Mutations in a minibinder against ketosteroid isomerase

The target was bacterial ketosteroid isomerase: MDLSNKAILEKANEAVTQGDNEGFLSYCTDDTEWTFVGDRVLQGKQAVREYMATAYVEPPKFRVENLMADGEFVIAIGEISMKDENGKMIDYTYCDVWRFRDGKMAELKAFVIVK

The starting design was a 63-residue minibinder: MSEFEKVKERLLRLIRSKAEKKTGEDRRILENLAVFVENLDEKNEKDMKILIEIYKLVVRIMN

This is the structural model for those sequences.
Amino acid sequence: MDLSNKAILEKANEAVTQGDNEGFLSYCTDDTEWTFVGDRVLQGKQAVREYMATAYVEPPKFRVENLMADGEFVIAIGEISMKDENGKMIDYTYCDVWRFRDGKMAELKAFVIVK
Amino acid sequence: MSEFEKVKERLLRLIRSKAEKKTGEDRRILENLAVFVENLDEKNEKDMKILIEIYKLVVRIMN
């Protein structure tokens, strides 16, 4: 039984919130490309792995308010709270646009703003 | 009115127009996307780039 792209993203998010970054990456294509719009582009799993190791001092806390699948795209809109390097919680609103290829996450465009 | 605010208004109009043609979960997602766009602020240097990328996205999806 094939999981929907929406369900795959939900499983990947569950892994990363438990601190299992490799579990998340197992749902990505090898050539996955993450664009943090207005910030940087990460090309390939290794770049993403290195980003996750530095950006996630603690596992992120998601509140996914809405999740929509439209063809090869899954769009997640919600809020995320993360500690900065000083231990201060920062609240963000996010919009993530994932493009899937063959049941794996091939591309992310992430739109993140501080609340 | 600044160019940022002109583009923002145009995008909000587009998102809301598409939302009016949807029901249920699809409509709710578009309405929440509009709220996200409303919160973009031209004082944040990257928010113009964000606005443009969301505009491109909205044109491509949920036709």

The site lay mostly on the target's strands, where Met68, Ile75, Ile77, Phe111 and Ile113 offered a hydrophobic surface, with polar residues such as Lys6, Asn66 and Asp70 nearby. The binder faced it with its second and third helices. All structures and binding outcomes here were computed, not measured. Each design was compared with the template, meaning the best design up to that point, and every mutation was in the binder.

Histidine in place of Phe36, when put into the starting template, shifted predicted binding unfavorably. From helix 2, the phenylalanine had rested against target Tyr94, Cys95, Phe111 and their neighbors, whereas the variant could not be placed with confidence. A smaller, more polar ring probably suited that patch poorly.

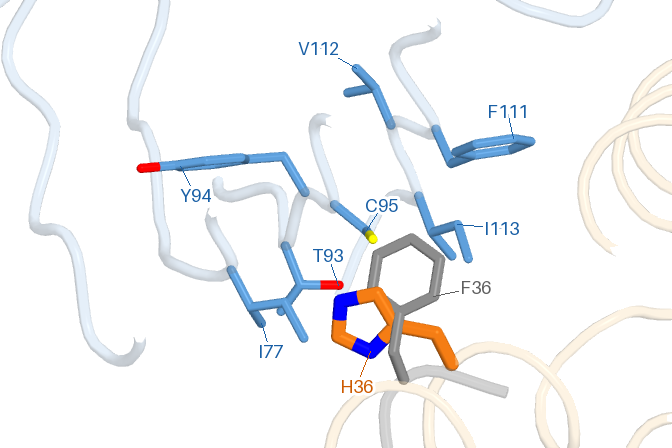
Histidine (orange) in place of Phe36 (gray), with target residues including Tyr94, Cys95 and Phe111 in blue. These views use one predicted model apiece and draw its polar contacts as dashes; the text goes by what most predictions agree on, which may be fewer bonds.

Swapped into the template, serine in place of Ile50 boosted modelled binding. This helix 3 position touched target Phe111 with either side chain. Elsewhere, binder Ile29 gained target Ile75 and Ile77, and binder Phe36 gained target Val112, so less bulk here may have let helix 2 settle closer. This design became the template.

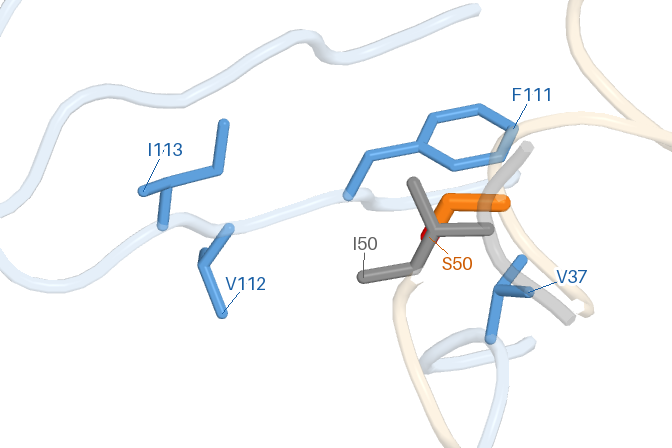
Serine in place of Ile50, with target Val37, Phe111, Val112 and Ile113.

Per the model, glutamine in place of Phe36 probably lowered affinity a great deal. No reliable binding arrangement emerged. Glutamine is flexible and polar, and presumably could not replace a flat ring spread across the target's strands from Thr93 to Ile113.

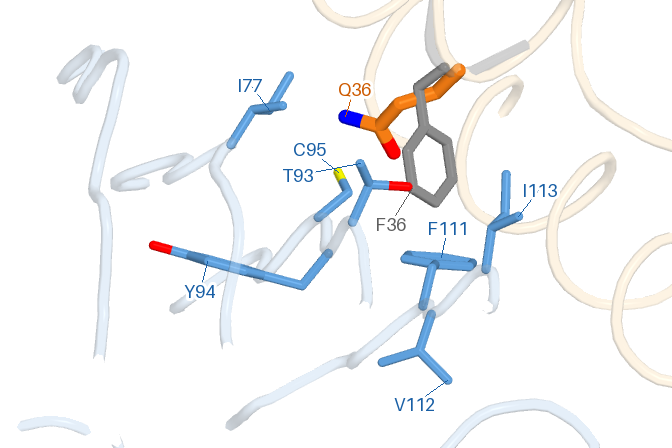
Glutamine in place of Phe36, laid onto the template's pose, with target residues including Tyr94, Phe111 and Ile113.

With proline in place of Glu25, predicted affinity sank below the template's. The glutamate's salt bridge to target Lys6 disappeared, and proline made no lasting contact of its own. Distant contacts shifted too, with binder Met62 losing target Met68 and Asp70, so the missing charge pair may have been only part of the cost.

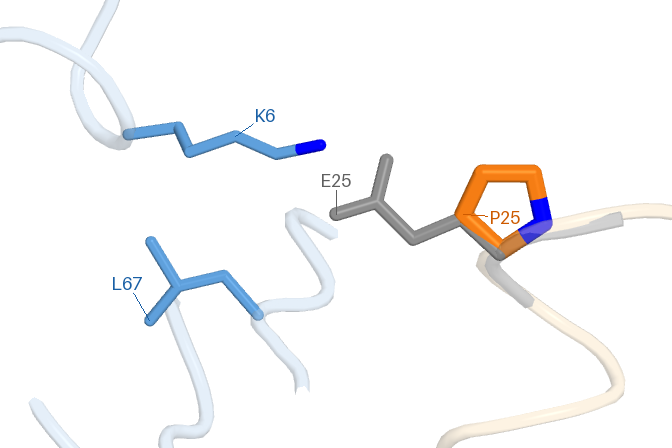
Proline in place of Glu25, with target Lys6 and Leu67.

The next design put glutamate in place of Arg28, and the computed outcome was essentially no change in binding. Arginine had leaned on target Asn66; glutamate did the same and added a hydrogen bond. Charge seemed to matter little here, and the template kept its arginine.

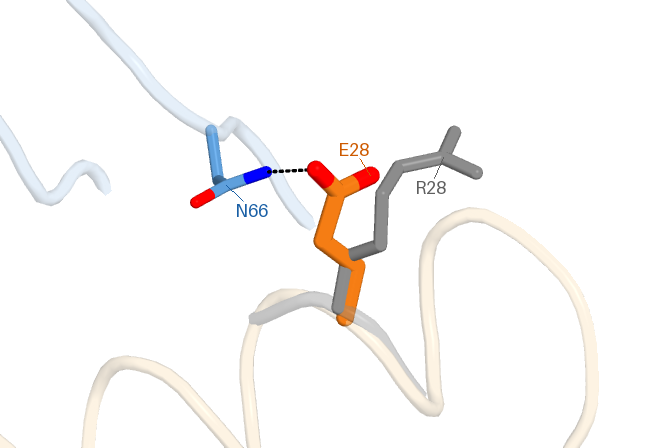
Glutamate in place of Arg28, with target Asn66.

Asparagine in place of Leu33 shifted predicted binding sharply for the worse. The leucine had packed against target Ile77, and without it the binder's position was uncertain. The two side chains are similar in size, which pointed to the cost of putting an amide against a hydrocarbon surface.

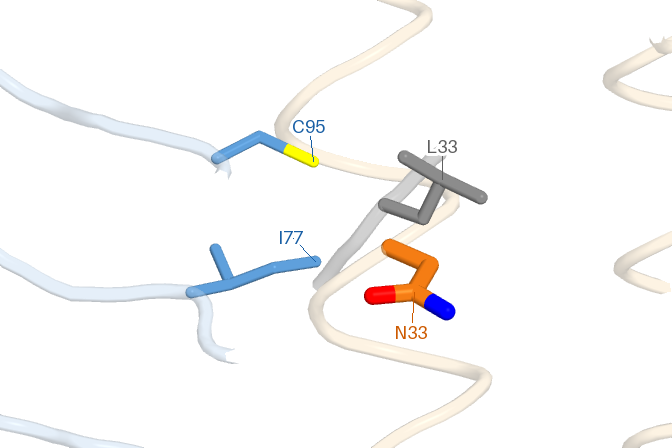
Asparagine in place of Leu33, laid onto the template's pose, with target Ile77 and Cys95.

Introduced into the template, alanine in place of Asn32 greatly boosted modelled binding. Asparagine had hydrogen-bonded to target Asn66 and touched target Ile77; alanine gave up the bond and packed against both. Its methyl group probably fitted better beside the isoleucine, and alanine also favors a helix far more than asparagine does. Ala32 joined Ser50 in the template.

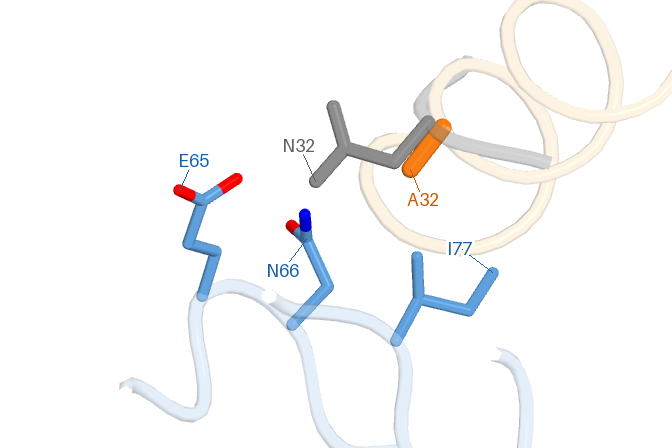
Alanine in place of Asn32, with target Glu65, Asn66 and Ile77.

According to the model, valine in place of Ile61 probably did not alter affinity. The shorter side chain kept target Phe73 but lost target Ile75, which binder Leu57 picked up, perhaps in compensation. Ile61 stayed in the template.

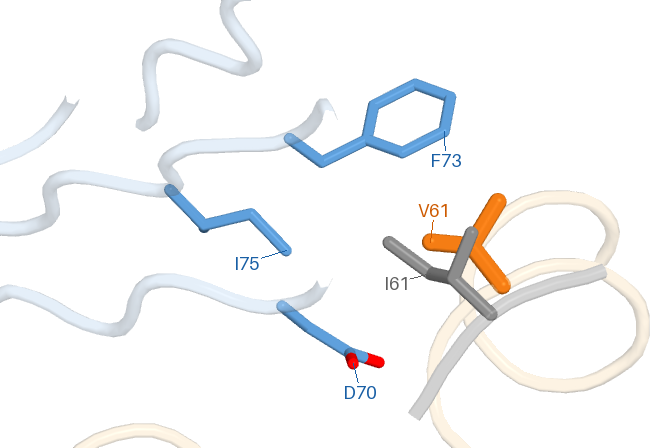
Valine in place of Ile61, with target Asp70, Phe73 and Ile75.

The design with phenylalanine in place of Glu53 fell far below the template in expected affinity. Glutamate had lain against target Phe111. The variant took a different pose, with the new ring on target Thr93, Tyr94, Cys95, Ile113 and Ile77, largely the patch binder Phe36 had occupied. The extra aromatic group may have drawn the binder into a poorer arrangement.

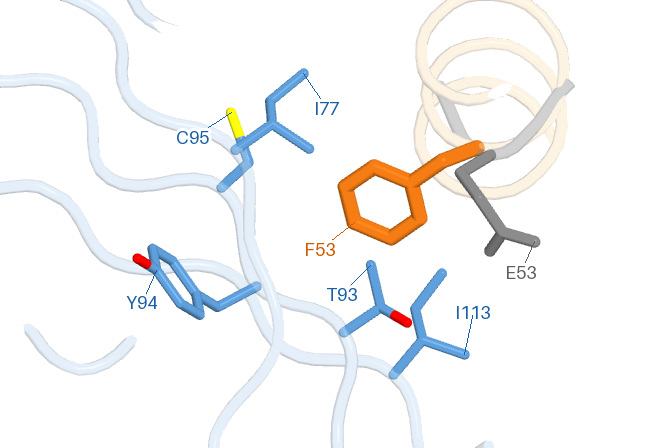
Phenylalanine in place of Glu53, with the old binder laid onto the new pose, beside target residues including Ile77, Tyr94 and Ile113.

Another design put arginine in place of Ile61, and the predicted result was a steep decline in binding. Arginine still touched target Phe73, but lost target Ile75 and brought a positive charge close to target Arg99. Since valine had lost the same Ile75 contact without a penalty, repulsion was the likelier cause.

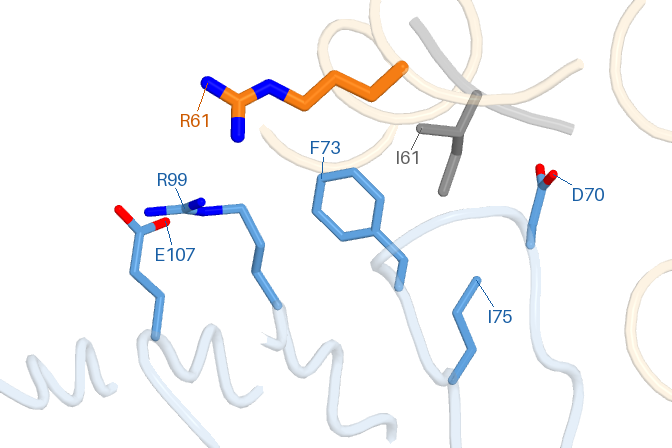
Arginine in place of Ile61, with target residues including Phe73, Ile75 and Arg99.

Tyrosine in place of Ile54, when put into the template, moved computed binding in a strongly unfavorable direction. Isoleucine had sat against target Phe111, and the variant had no dependable pose. There was probably too little room for a large ring carrying a hydroxyl.

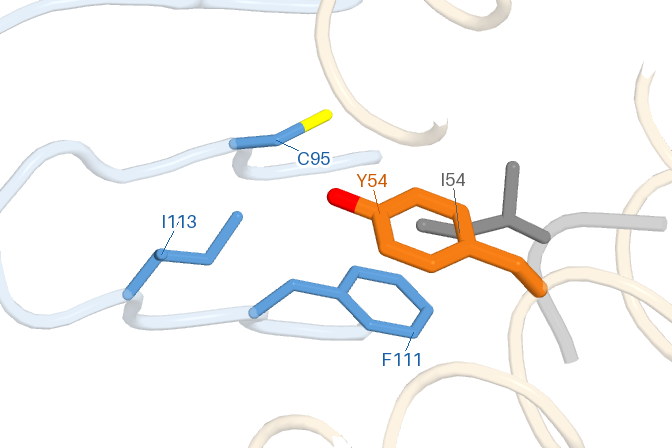
Tyrosine in place of Ile54, with target Cys95, Phe111 and Ile113.

Swapping in glycine in place of Glu53 impaired predicted binding. Glycine only grazed target Phe111, where glutamate had packed, and binder Ser50 lost that ring as well. The carbon stem of glutamate likely supplied useful packing, and glycine may also have loosened helix 3.

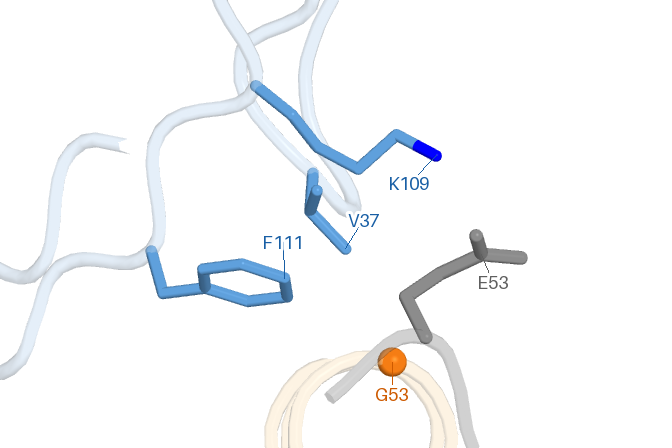
Glycine in place of Glu53, with target Val37, Lys109 and Phe111.

Per the model, proline in place of Arg28 probably lowered affinity severely. Arginine only brushed target Asn66 in this template, and proline held no stable contact. Binder Met62 also lost its backbone hydrogen bond to target Asp70, but these small losses hardly explained the drop. Glutamate had been tolerated here, so proline most likely distorted helix 2.

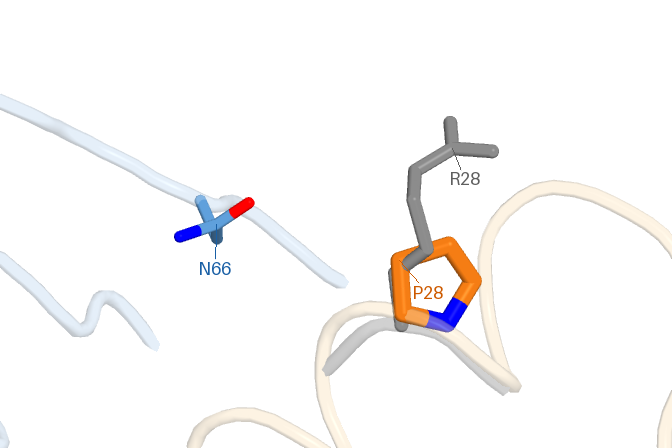
Proline in place of Arg28, with target Asn66.

With aspartate in place of Glu25 and valine in place of Ile54, predicted affinity sank far below the template's. Aspartate kept the salt bridge to target Lys6 and valine still met target Phe111, so the contacts did not explain the result. Each side chain was a carbon shorter, but neither mutation was tested alone.

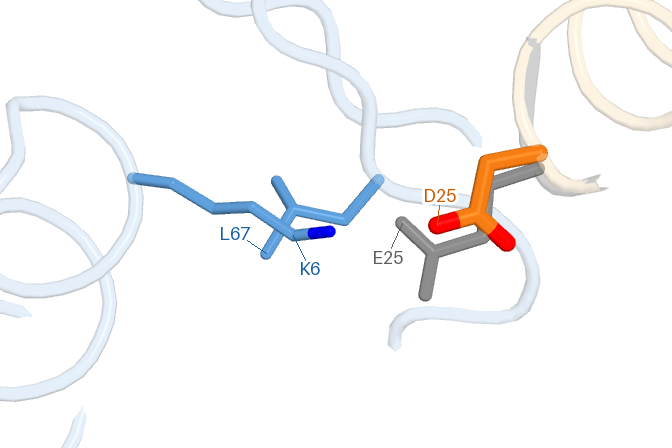
Aspartate in place of Glu25, with target Lys6 and Leu67.

A design then combined lysine in place of Arg28 with serine in place of Ile54, and the modelled outcome was a large decline in binding. The old residues had met target Asn66 (only lightly) and Phe111, respectively; the variant could not be positioned reliably. Losing hydrophobic packing at position 54 seemed the more plausible cause, though the pair could not be separated.

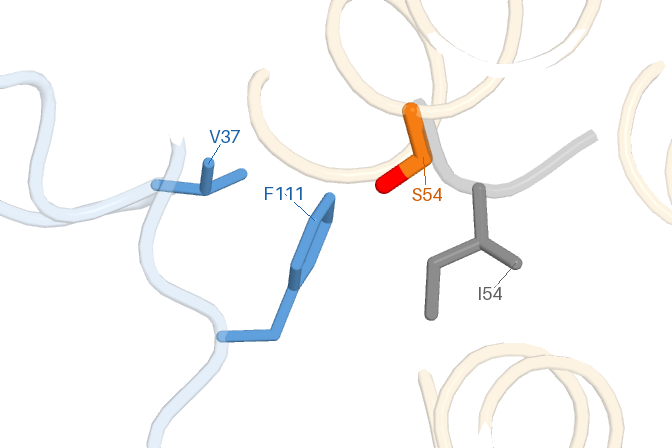
Serine in place of Ile54, with target Val37 and Phe111.

Phenylalanine in place of Met62 shifted predicted binding favorably. In the loop after helix 3, methionine had touched target Met68 and made a backbone hydrogen bond to target Asp70. Phenylalanine lost that bond but packed against both Met68 and Ile75 of the target, and the wider hydrophobic coverage apparently outweighed the loss. Phe62 was carried forward.

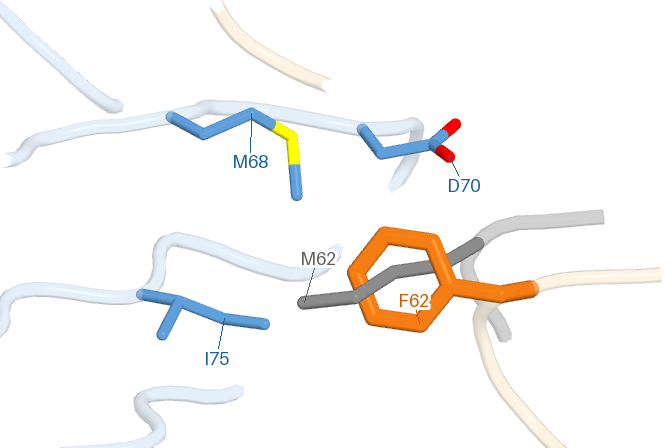
Phenylalanine in place of Met62, with target Met68, Asp70 and Ile75.

Swapped into this template, serine in place of Phe36 badly impaired computed binding. The ring had spanned target Thr93 to Cys95 and Phe111 to Ile113, and the variant again lacked a trustworthy pose. A small polar side chain presumably left that surface uncovered.

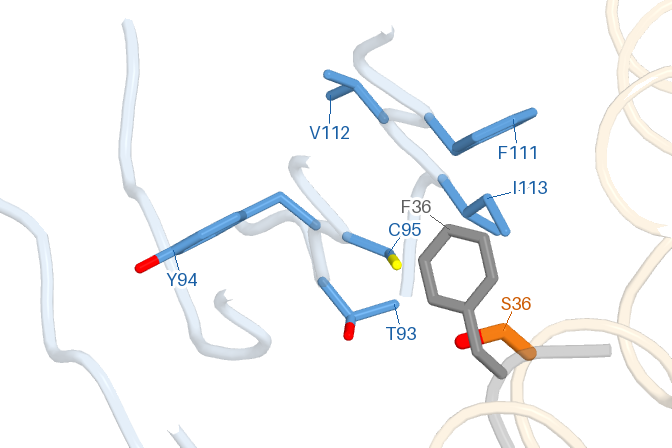
Serine in place of Phe36, with target residues including Tyr94, Cys95 and Phe111.

By the model's estimate, glutamine in place of Asp26 together with lysine in place of Arg60 probably boosted affinity. Glutamine kept the contact with target Met68 and added a hydrogen bond to target Asp70, which an amide can donate and a charged aspartate cannot. Lysine stayed on target Phe73, losing both a salt bridge to target Glu72 and a close like-charge approach to target Arg99. Either mutation could have been responsible, and both were kept.

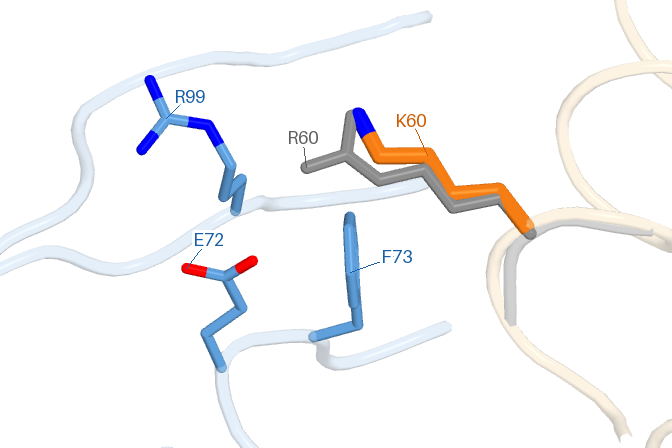
Lysine in place of Arg60, with target Glu72, Phe73 and Arg99.

That design, carrying Gln26, Ala32, Ser50, Lys60 and Phe62, was the best overall, with a confidently modelled interface and predicted binding far better than the start's. Its sequence was: MSEFEKVKERLLRLIRSKAEKKTGEQRRILEALAVFVENLDEKNEKDMKSLIEIYKLVVKIFN

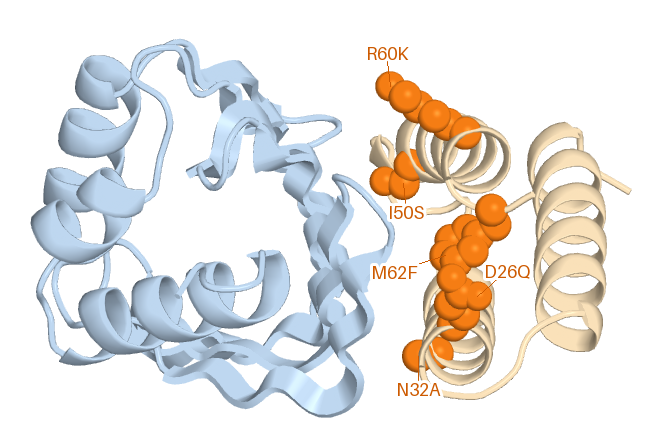
The whole final complex, with the target pale blue, the binder pale orange and the side chains that differ from the start as orange spheres.

Against this target, the predictions favored two intact helices presenting closely fitted hydrophobic side chains. On binder helix 2, that meant phenylalanine at 36 over the patch around target Cys95, with leucine at 33 and a small alanine at 32 against target Ile77. Around target Phe111, they favored binder isoleucine at 54, glutamate at 53 and a small serine at 50. Near the binder's end, they preferred isoleucine or valine at 61 against target Phe73, and phenylalanine at 62 across target Met68 and Ile75. At the polar edges, they favored keeping binder Glu25 opposite target Lys6, along with binder Gln26 and Lys60 as a pair. The things to avoid in the binder, by the same predictions, were polar residues at 33 or 36, aromatic bulk at 53 or 54, glycine at 53, proline at 25 or 28, and a positive charge at 61 beside target Arg99.